# Mutations in a nanobody designed against YaaA

The target was the S4 domain-containing protein YaaA from Bacilli.

Target sequence: MADTVKINSEYVTLGQFLQMVDVVSTGGMAKAFLSEHPIYINGEQDNRRGRKLRNGDIVLIPGKGKLKIEQD

Starting nanobody, numbered sequentially along the chain: EVQLLESGGGEVQPGGSLRLSCAASGFTISEKSMSWYRQAPGKQREWVSTIFIDGSANYAESVKGRFTISRDNAKNTLYLQMSSLRAEDTAVYYCAKTRYGPLPDGLYRTLPDYWGQGTLVTVKP

Structure prediction before any mutation:
């Protein structure tokens, strides 16, 4: 079961996404989280804070599970 | 208690510029995502722009390149710089404190949890 994350824009960055799903509360925490935890986007590991996430992307965050991006 | 007070609205000719301000109290503006929304007469409120905690910003396609969201953390104030204004930008503009998190239906959405009173921007035809 994948929760859905609604975005208003064409994309959000992975760093913005972590704030949106309440995994981190500051930009510095996003950097630390990404250095310590593997993130998978559509099945491939990609931990870049600037990675653009768009409608239809599926993000796996350890401890949080799978999240699907949907654009409004 | 959280309070948001918008100012800077007024009448302007097409192609003109305005800067909106939103003075925030009851929380630290740099610790939350902040947004601008607008509501034209007879329309639903629509999202305009969001500034994220790291200072990055996203914009609605209709305002991209013309509007800039920013904040002054020392004054605890959010701004919207509007330029190249058009008649369709006429609306009441609202500052919003944004929260994230799962809703009861399992969705994560950007939801304003507090709104200002709004400031009217009128772009003459």
């Amino acid at each position: 079961m994948a929760d859905t994350v609604k975005i208003n824009s064409e994309y959000v960055t992975l760093g913005q996404f972590l704030q949106m799903v309440d995994v981190v509360s500051t930009g510095g925490m996003a950097k630390a989280f990404l250095s310590e935890h593997p993130i998978y986007i559509n099945g491939e590991q990609d931990n870049r804070r600037g990675r653009k996430l768009r409608n239809g992307d599926i993000v796996l965050i350890p401890g949080k599970g799978k999240l699907k991006i949907e654009q409004d | 208690e959280v309070q948001l007070l918008e100012s800077g609205g007024g009448e302007v000719q097409p192609g003109g510029s305005l800067r909106l301000s939103c003075a925030a109290s009851g929380f630290t503006i740099s610790e939350k995502s902040m947004s601008w929304y607008r509501q034209a007469p007879g329309k639903q409120r629509e999202w305009v722009s969001t500034i994220f905690i790291d200072g990055s910003a996203n914009y609605a396609e209709s305002v991209k390149g013309r509007f800039t969201i920013s904040r002054d953390n020392a004054k605890n104030t959010l701004y919207l710089q509007m330029s190249s204004l058009r008649a369709e930008d006429t609306a009441v503009y609202y500052c919003a404190k944004t929260r994230y998190g799962p809703l009861p239906d399992g969705l994560y959405r950007t939801l304003p949890d507090y709104w200002g009173q709004g400031t009217l921007v009128t772009v003459k035809p």

All structures and outcomes described here were predicted by computation, and none was tested experimentally.

## Candidate 1: T110L

The CDR3 mutation T110L was computed to be highly favorable. The starting nanobody could not be placed reliably on YaaA, whereas this candidate settled into a defined position, with Leu110 just grazing the target's Asn8. So light a contact hardly explained the gain, although a larger, nonpolar side chain may have helped to seat the loop. This candidate became the current lead.

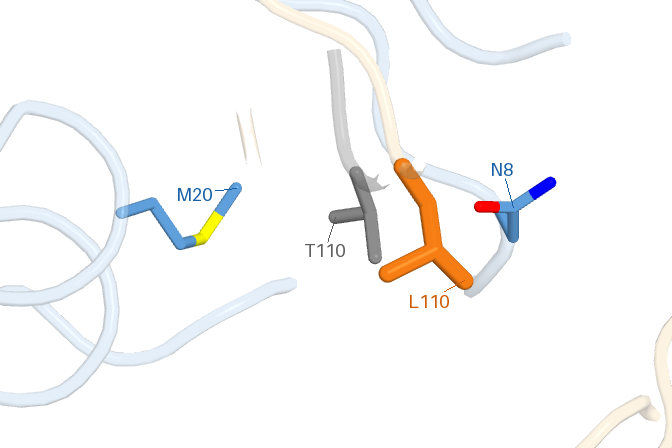
T110L beside target Asn8 and Met20, with the old side chain in gray, the new one in orange and target residues in blue. Only one of the repeated predictions is pictured each time, with dashes for its possible hydrogen bonds; only those that persist from model to model count as bonds in the text.

## Candidate 2: G101H

With G101H, also in CDR3, predicted binding was sharply reduced. Gly101 had lain just within reach of the target's Asp22, and with histidine there the complex no longer had a dependable arrangement. The ring may have been too bulky, or the loop may have needed a backbone conformation that glycine adopts more easily. Gly101 was kept.

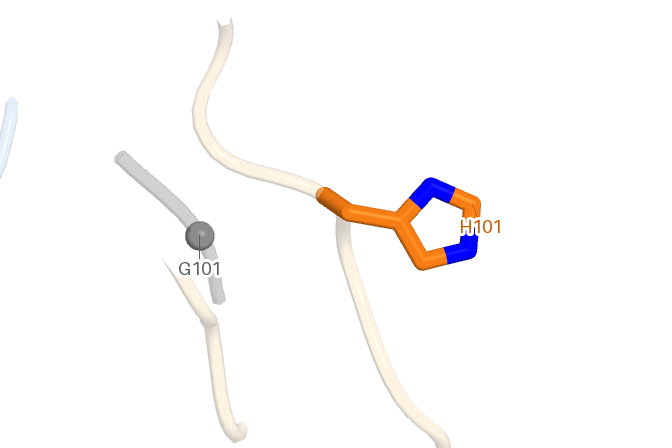
G101H, overlaid on the pose of the earlier design.

## Candidate 3: I53V and Y100I

Pairing I53V in CDR2 with Y100I in CDR3 was predicted to be very harmful. In the current lead, Ile53 brushed the target's Gln19 and Ser25, while Tyr100 rested against its Met20. Once the first had lost a methyl group and the second had traded its ring for a β-branched chain, the nanobody's placement became uncertain. Neither mutation could be blamed separately, and both were dropped.

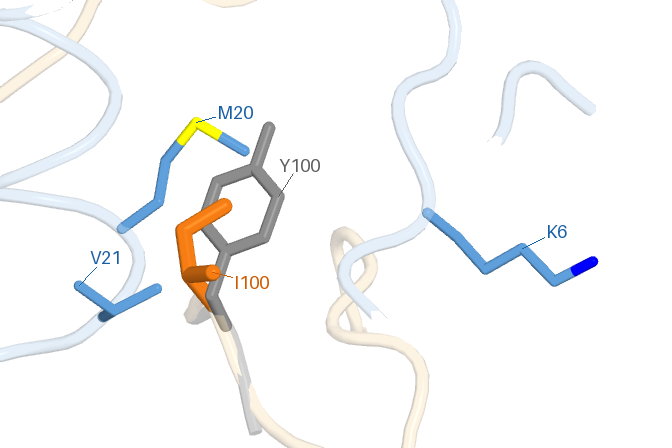
Y100I on the earlier design's pose, with target Lys6, Met20 and Val21.

## Candidate 4: N58Y

N58Y in CDR2 was computed to be strongly unfavorable. Asn58 had sat against the target's Ser9 and hydrogen-bonded to its Gln16, and the tyrosine variant gave no trustworthy complex. A long aromatic side chain probably could not reproduce the short amide's hydrogen bond in the same space. The current lead retained asparagine.

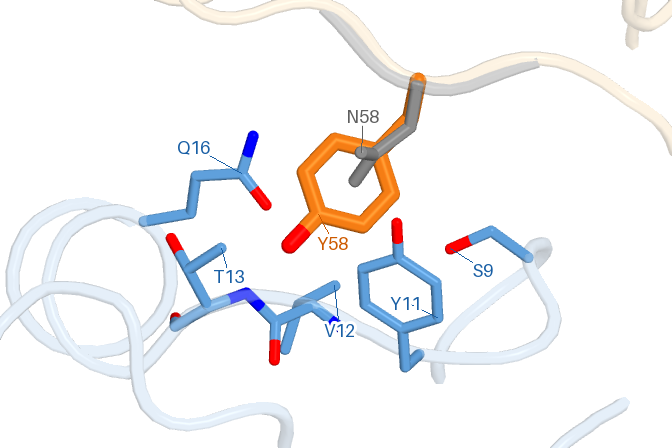
N58Y superimposed on the earlier pose, among target Ser9, Tyr11, Val12, Thr13 and Gln16.

## Candidate 5: D54G

Predicted binding was reduced by D54G in CDR2. Asp54 had formed a hydrogen bond with the target's Gln19 and fitted against both that residue and Gly27, whereas glycine kept only a glancing contact with Gln19. Losing the carboxylate and its packing was the likely cost, perhaps along with a looser loop. The mutation was not carried forward.

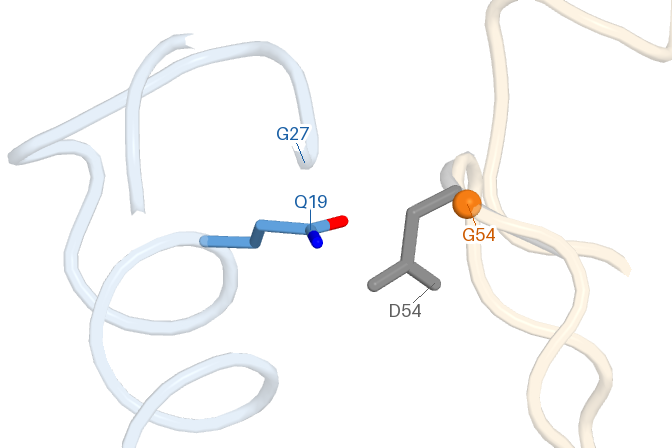
D54G next to target Gln19 and Gly27.

## Candidate 6: S33K

S33K in CDR1 was predicted to be helpful. Ser33 had made no persistent contact with YaaA, but lysine reached across to lie against the target's Gln19 and hydrogen-bond to its backbone. A long, flexible chain ending in an amino group seemed well suited to a carbonyl beyond the reach of serine. S33K joined T110L in the current lead.

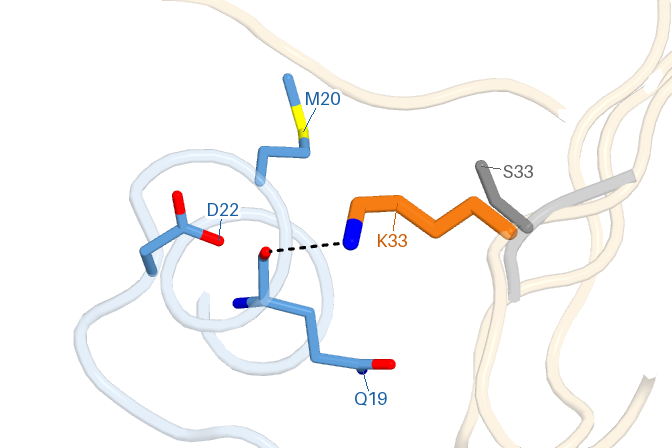
S33K with target Gln19, Met20 and Asp22.

## Candidate 7: K33R and I53N

Together, K33R in CDR1 and I53N in CDR2 were computed to be unfavorable. Arginine preserved the positive charge but only skimmed the target's Gln19, without lysine's hydrogen bond. Ile53 had bonded to Gln19 through its own backbone, while Asn53 bonded to the backbone of target Ser25 instead.

Nearby, the nanobody's Phe52 and Asp54 both lost their packing against Gln19, and Asp54 gained contact with target Gly27. The pair appeared to draw the binder away from Gln19 for too little in return, though each mutation's share was unclear. Neither was kept.

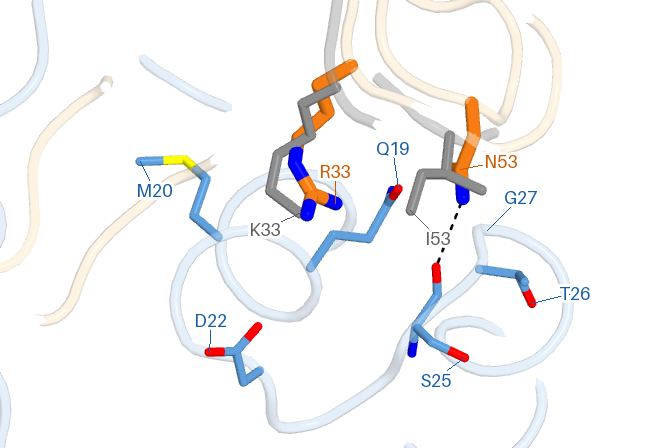
K33R and I53N with target Gln19, Met20, Asp22, Ser25, Thr26 and Gly27.

## Candidate 8: R109W

R109W in CDR3 greatly reduced predicted binding. Arg109 had lain along the target's Lys6, and tryptophan left the nanobody without a well-defined docking position. A broad, rigid ring may have fitted poorly where a flexible chain had been, and the lost charge could also have mattered. Arg109 stayed.

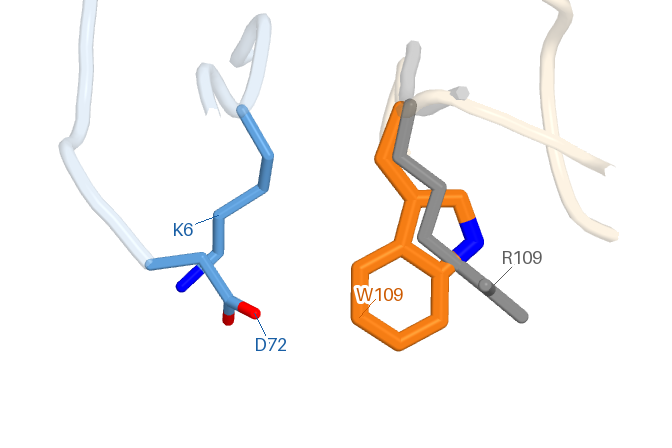
R109W alongside target Lys6 and Asp72.

## Candidate 9: F52Q and Y100I

The combination of F52Q in CDR2 and Y100I in CDR3 was predicted to be severely harmful. Phe52 had covered Gln16, Gln19 and Met20 on the target's helix, and Tyr100 had also leaned on Met20. Without the two rings, no reliable binding geometry emerged, possibly because the methionine lost its nonpolar cover. Y100I again came with a partner, so its own effect remained unresolved. The current lead stood.

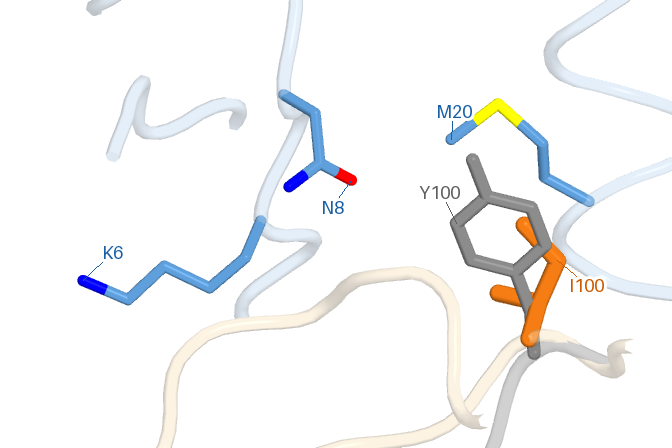
Y100I placed on the earlier design's pose, near target Lys6, Asn8 and Met20.

## Candidate 10: R109F

R109F in CDR3 was computed to be highly unfavorable. Where arginine had packed against the target's Lys6, phenylalanine left the whole complex poorly determined. Since a smaller ring fared much as tryptophan had, size alone was an unlikely explanation, and the position more probably needed arginine's charge or flexibility. The mutation was discarded.

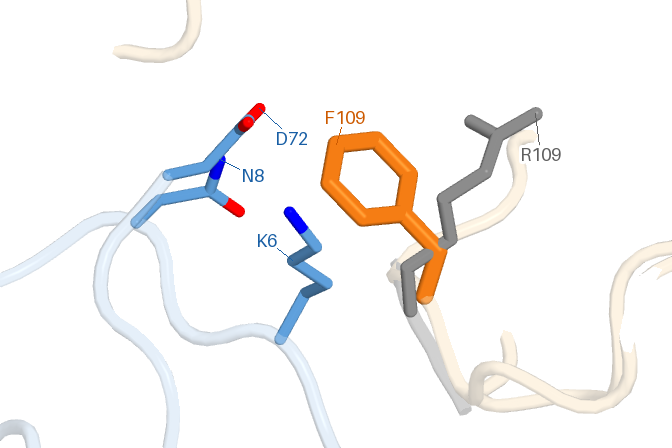
R109F with target Lys6, Asn8 and Asp72.

## Candidate 11: Y59N

Predicted binding was essentially unchanged by Y59N in CDR2. Tyrosine and asparagine each made only marginal contact with the target's Ser9, while the nanobody's neighboring Asn58 picked up packing against that serine. The ring at position 59 apparently contributed little to the interface. With no clear gain, the current lead kept Tyr59.

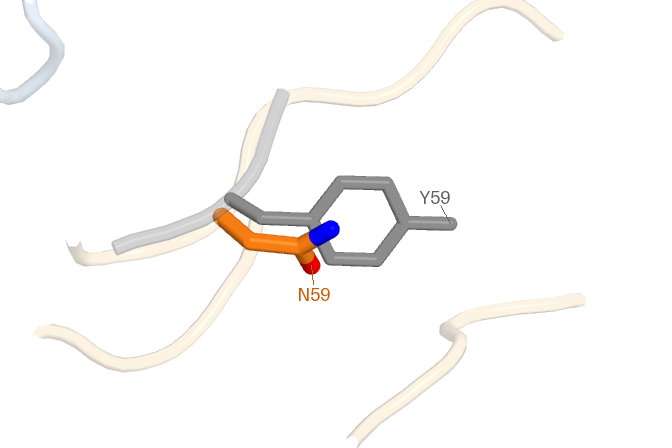
A close view of Y59N on the nanobody.

## Candidate 12: L103G and L107S

The two CDR3 mutations L103G and L107S greatly improved predicted binding. Position 103 had no lasting contact with YaaA before or after, and Ser107 lay against the target's Thr4 and Lys6 just as leucine had.

The differences appeared elsewhere. The nanobody's Lys33 gained a hydrogen bond to the backbone of target Met20 and a salt bridge with Asp22, and its Tyr100 now reached target Val5. Meanwhile its Tyr108 gave up packing against target Val5 and Val21, along with a hydrogen bond to Lys64. Removing the leucines may have let CDR3 settle differently, but the benefit could not be assigned to either mutation alone. Both entered the current lead.

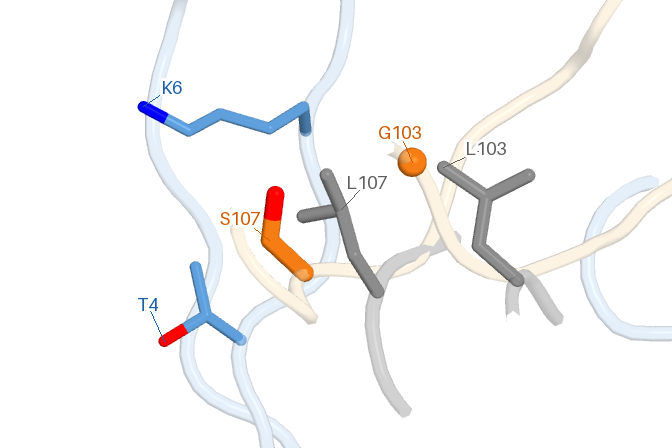
L107S and L103G, shown with target Thr4 and Lys6.

## Candidate 13: F52T

F52T in CDR2 was predicted to be very harmful. The phenyl ring had spanned the target's Gln16, Gln19 and Met20, and with threonine the nanobody could not be docked with any certainty. This single mutation isolated the importance of Phe52, suggesting that a small polar side chain could not cover that face of the helix. Phenylalanine was retained.

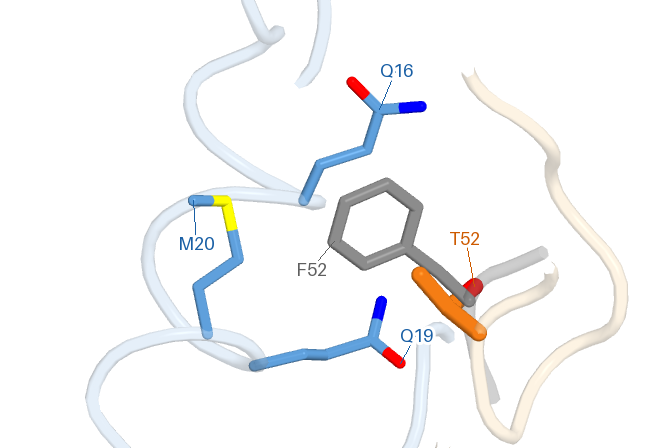
F52T facing target Gln16, Gln19 and Met20.

## Candidate 14: F52N and A57S

When F52N and A57S were combined in CDR2, predicted binding fell steeply. Phe52 had been packed against the target's helix, Ala57 had only grazed its Gln16, and the double mutant found no convincing orientation. Given the result for F52T, loss of the ring was the likelier cause, although a contribution from Ser57 could not be excluded. Neither mutation was adopted.

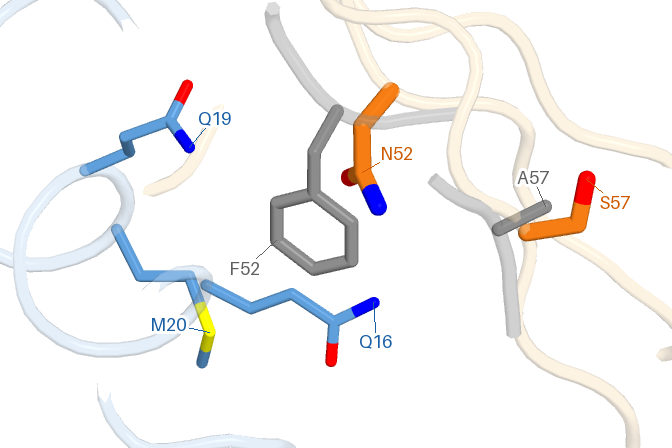
F52N and A57S with target Gln16, Gln19 and Met20.

## Candidate 15: Y100L

Y100L in CDR3 was predicted to be harmless, leaving the design about level with the current lead. Tyr100 had contacted the target's Val5, Met20 and Val21. Leucine held on to Val21 alone, while the nanobody's Tyr108 gained packing against target Asp3. An aromatic ring therefore seemed dispensable at position 100 in this background, but leucine offered no advantage and tyrosine stayed.

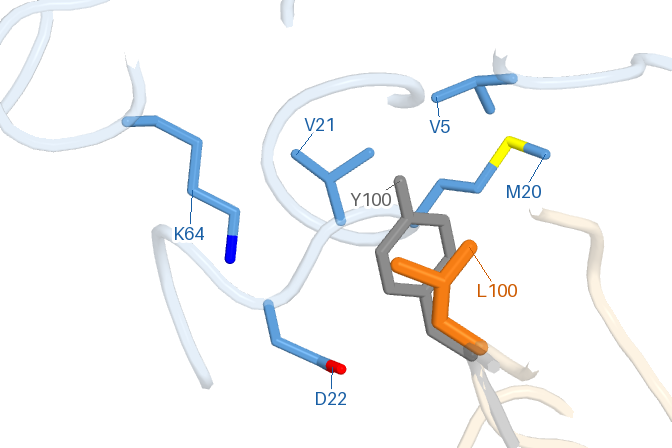
Y100L among target Val5, Met20, Val21, Asp22 and Lys64.

## Candidate 16: S56K and Y100F

S56K in CDR2 with Y100F in CDR3 was computed to be strongly unfavorable. Ser56 had hydrogen-bonded to the target's Gln16, which lysine scarcely touched, whereas Phe100 preserved tyrosine's packing against target Val5, Met20 and Val21. The nanobody's Asp54 also lost a salt bridge with target Arg49, and its Tyr108 gained contact with target Asp3. These changes pointed toward the long, positive lysine disturbing the polar contacts of CDR2, though neither mutation was tried alone. Both were left out.

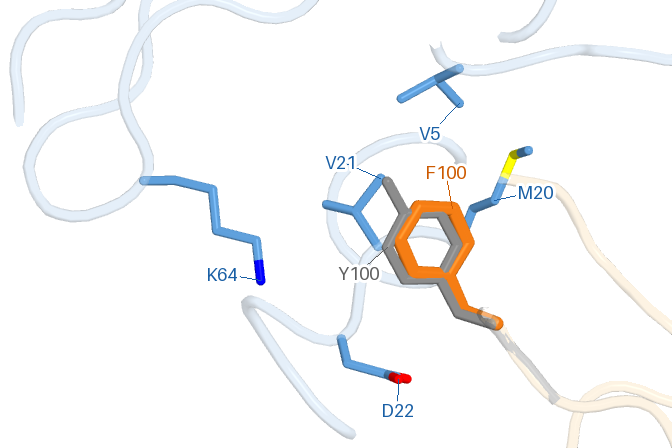
Y100F with target Val5, Met20, Val21, Asp22 and Lys64.

## The final design

Candidate 12 was the best overall, carrying S33K, L103G, L107S and T110L. Its predicted binding was far better than that of the starting nanobody, and its interface was modelled with confidence.

Final sequence: EVQLLESGGGEVQPGGSLRLSCAASGFTISEKKMSWYRQAPGKQREWVSTIFIDGSANYAESVKGRFTISRDNAKNTLYLQMSSLRAEDTAVYYCAKTRYGPGPDGSYRLLPDYWGQGTLVTVKP

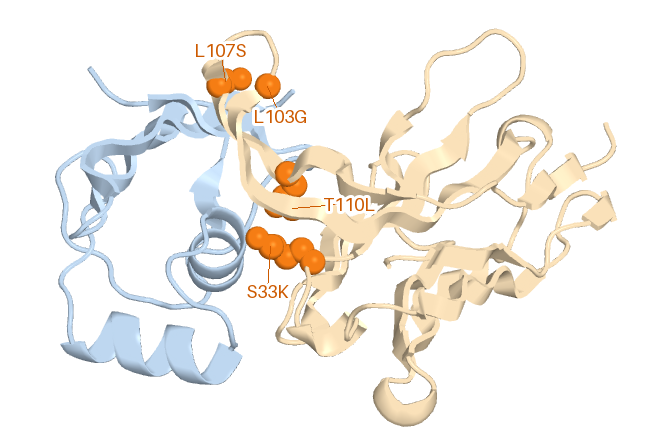
The whole final complex, with YaaA in pale blue, the nanobody in pale orange and the side chains that differ from the start as orange spheres.

## What the predictions favored against YaaA

The modelled interface centered on the target's helical residues Gln16, Gln19 and Met20. The predictions favored a broad nonpolar side chain across them, supplied by the binder's Phe52, with Leu110 and Tyr100 adding cover for Met20. Leucine was tolerated at position 100. Lysine suited position 33, where it reached the backbone of target Gln19 and Met20 and paired with Asp22.

Around that center, short polar side chains were preferred in CDR2. The binder's Ser56 and Asn58 hydrogen-bonded to target Gln16, and its Asp54 engaged target Gln19 and Arg49. In CDR3, Tyr108 paired backbone to backbone with the target's strand at Thr4 and Lys6, while Arg109 lay against Lys6 and formed a salt bridge with target Asp72. Glycine at 103 and serine at 107 were favored as a pair over leucines.

The predictions argued against a small polar residue at binder position 52, removal of the side chain at 54, and bulky rings at 58, 101 or 109. Overall, they favored a binder that covered the target's Met20 with nonpolar groups and met the surrounding polar atoms with side chains of matching length and charge.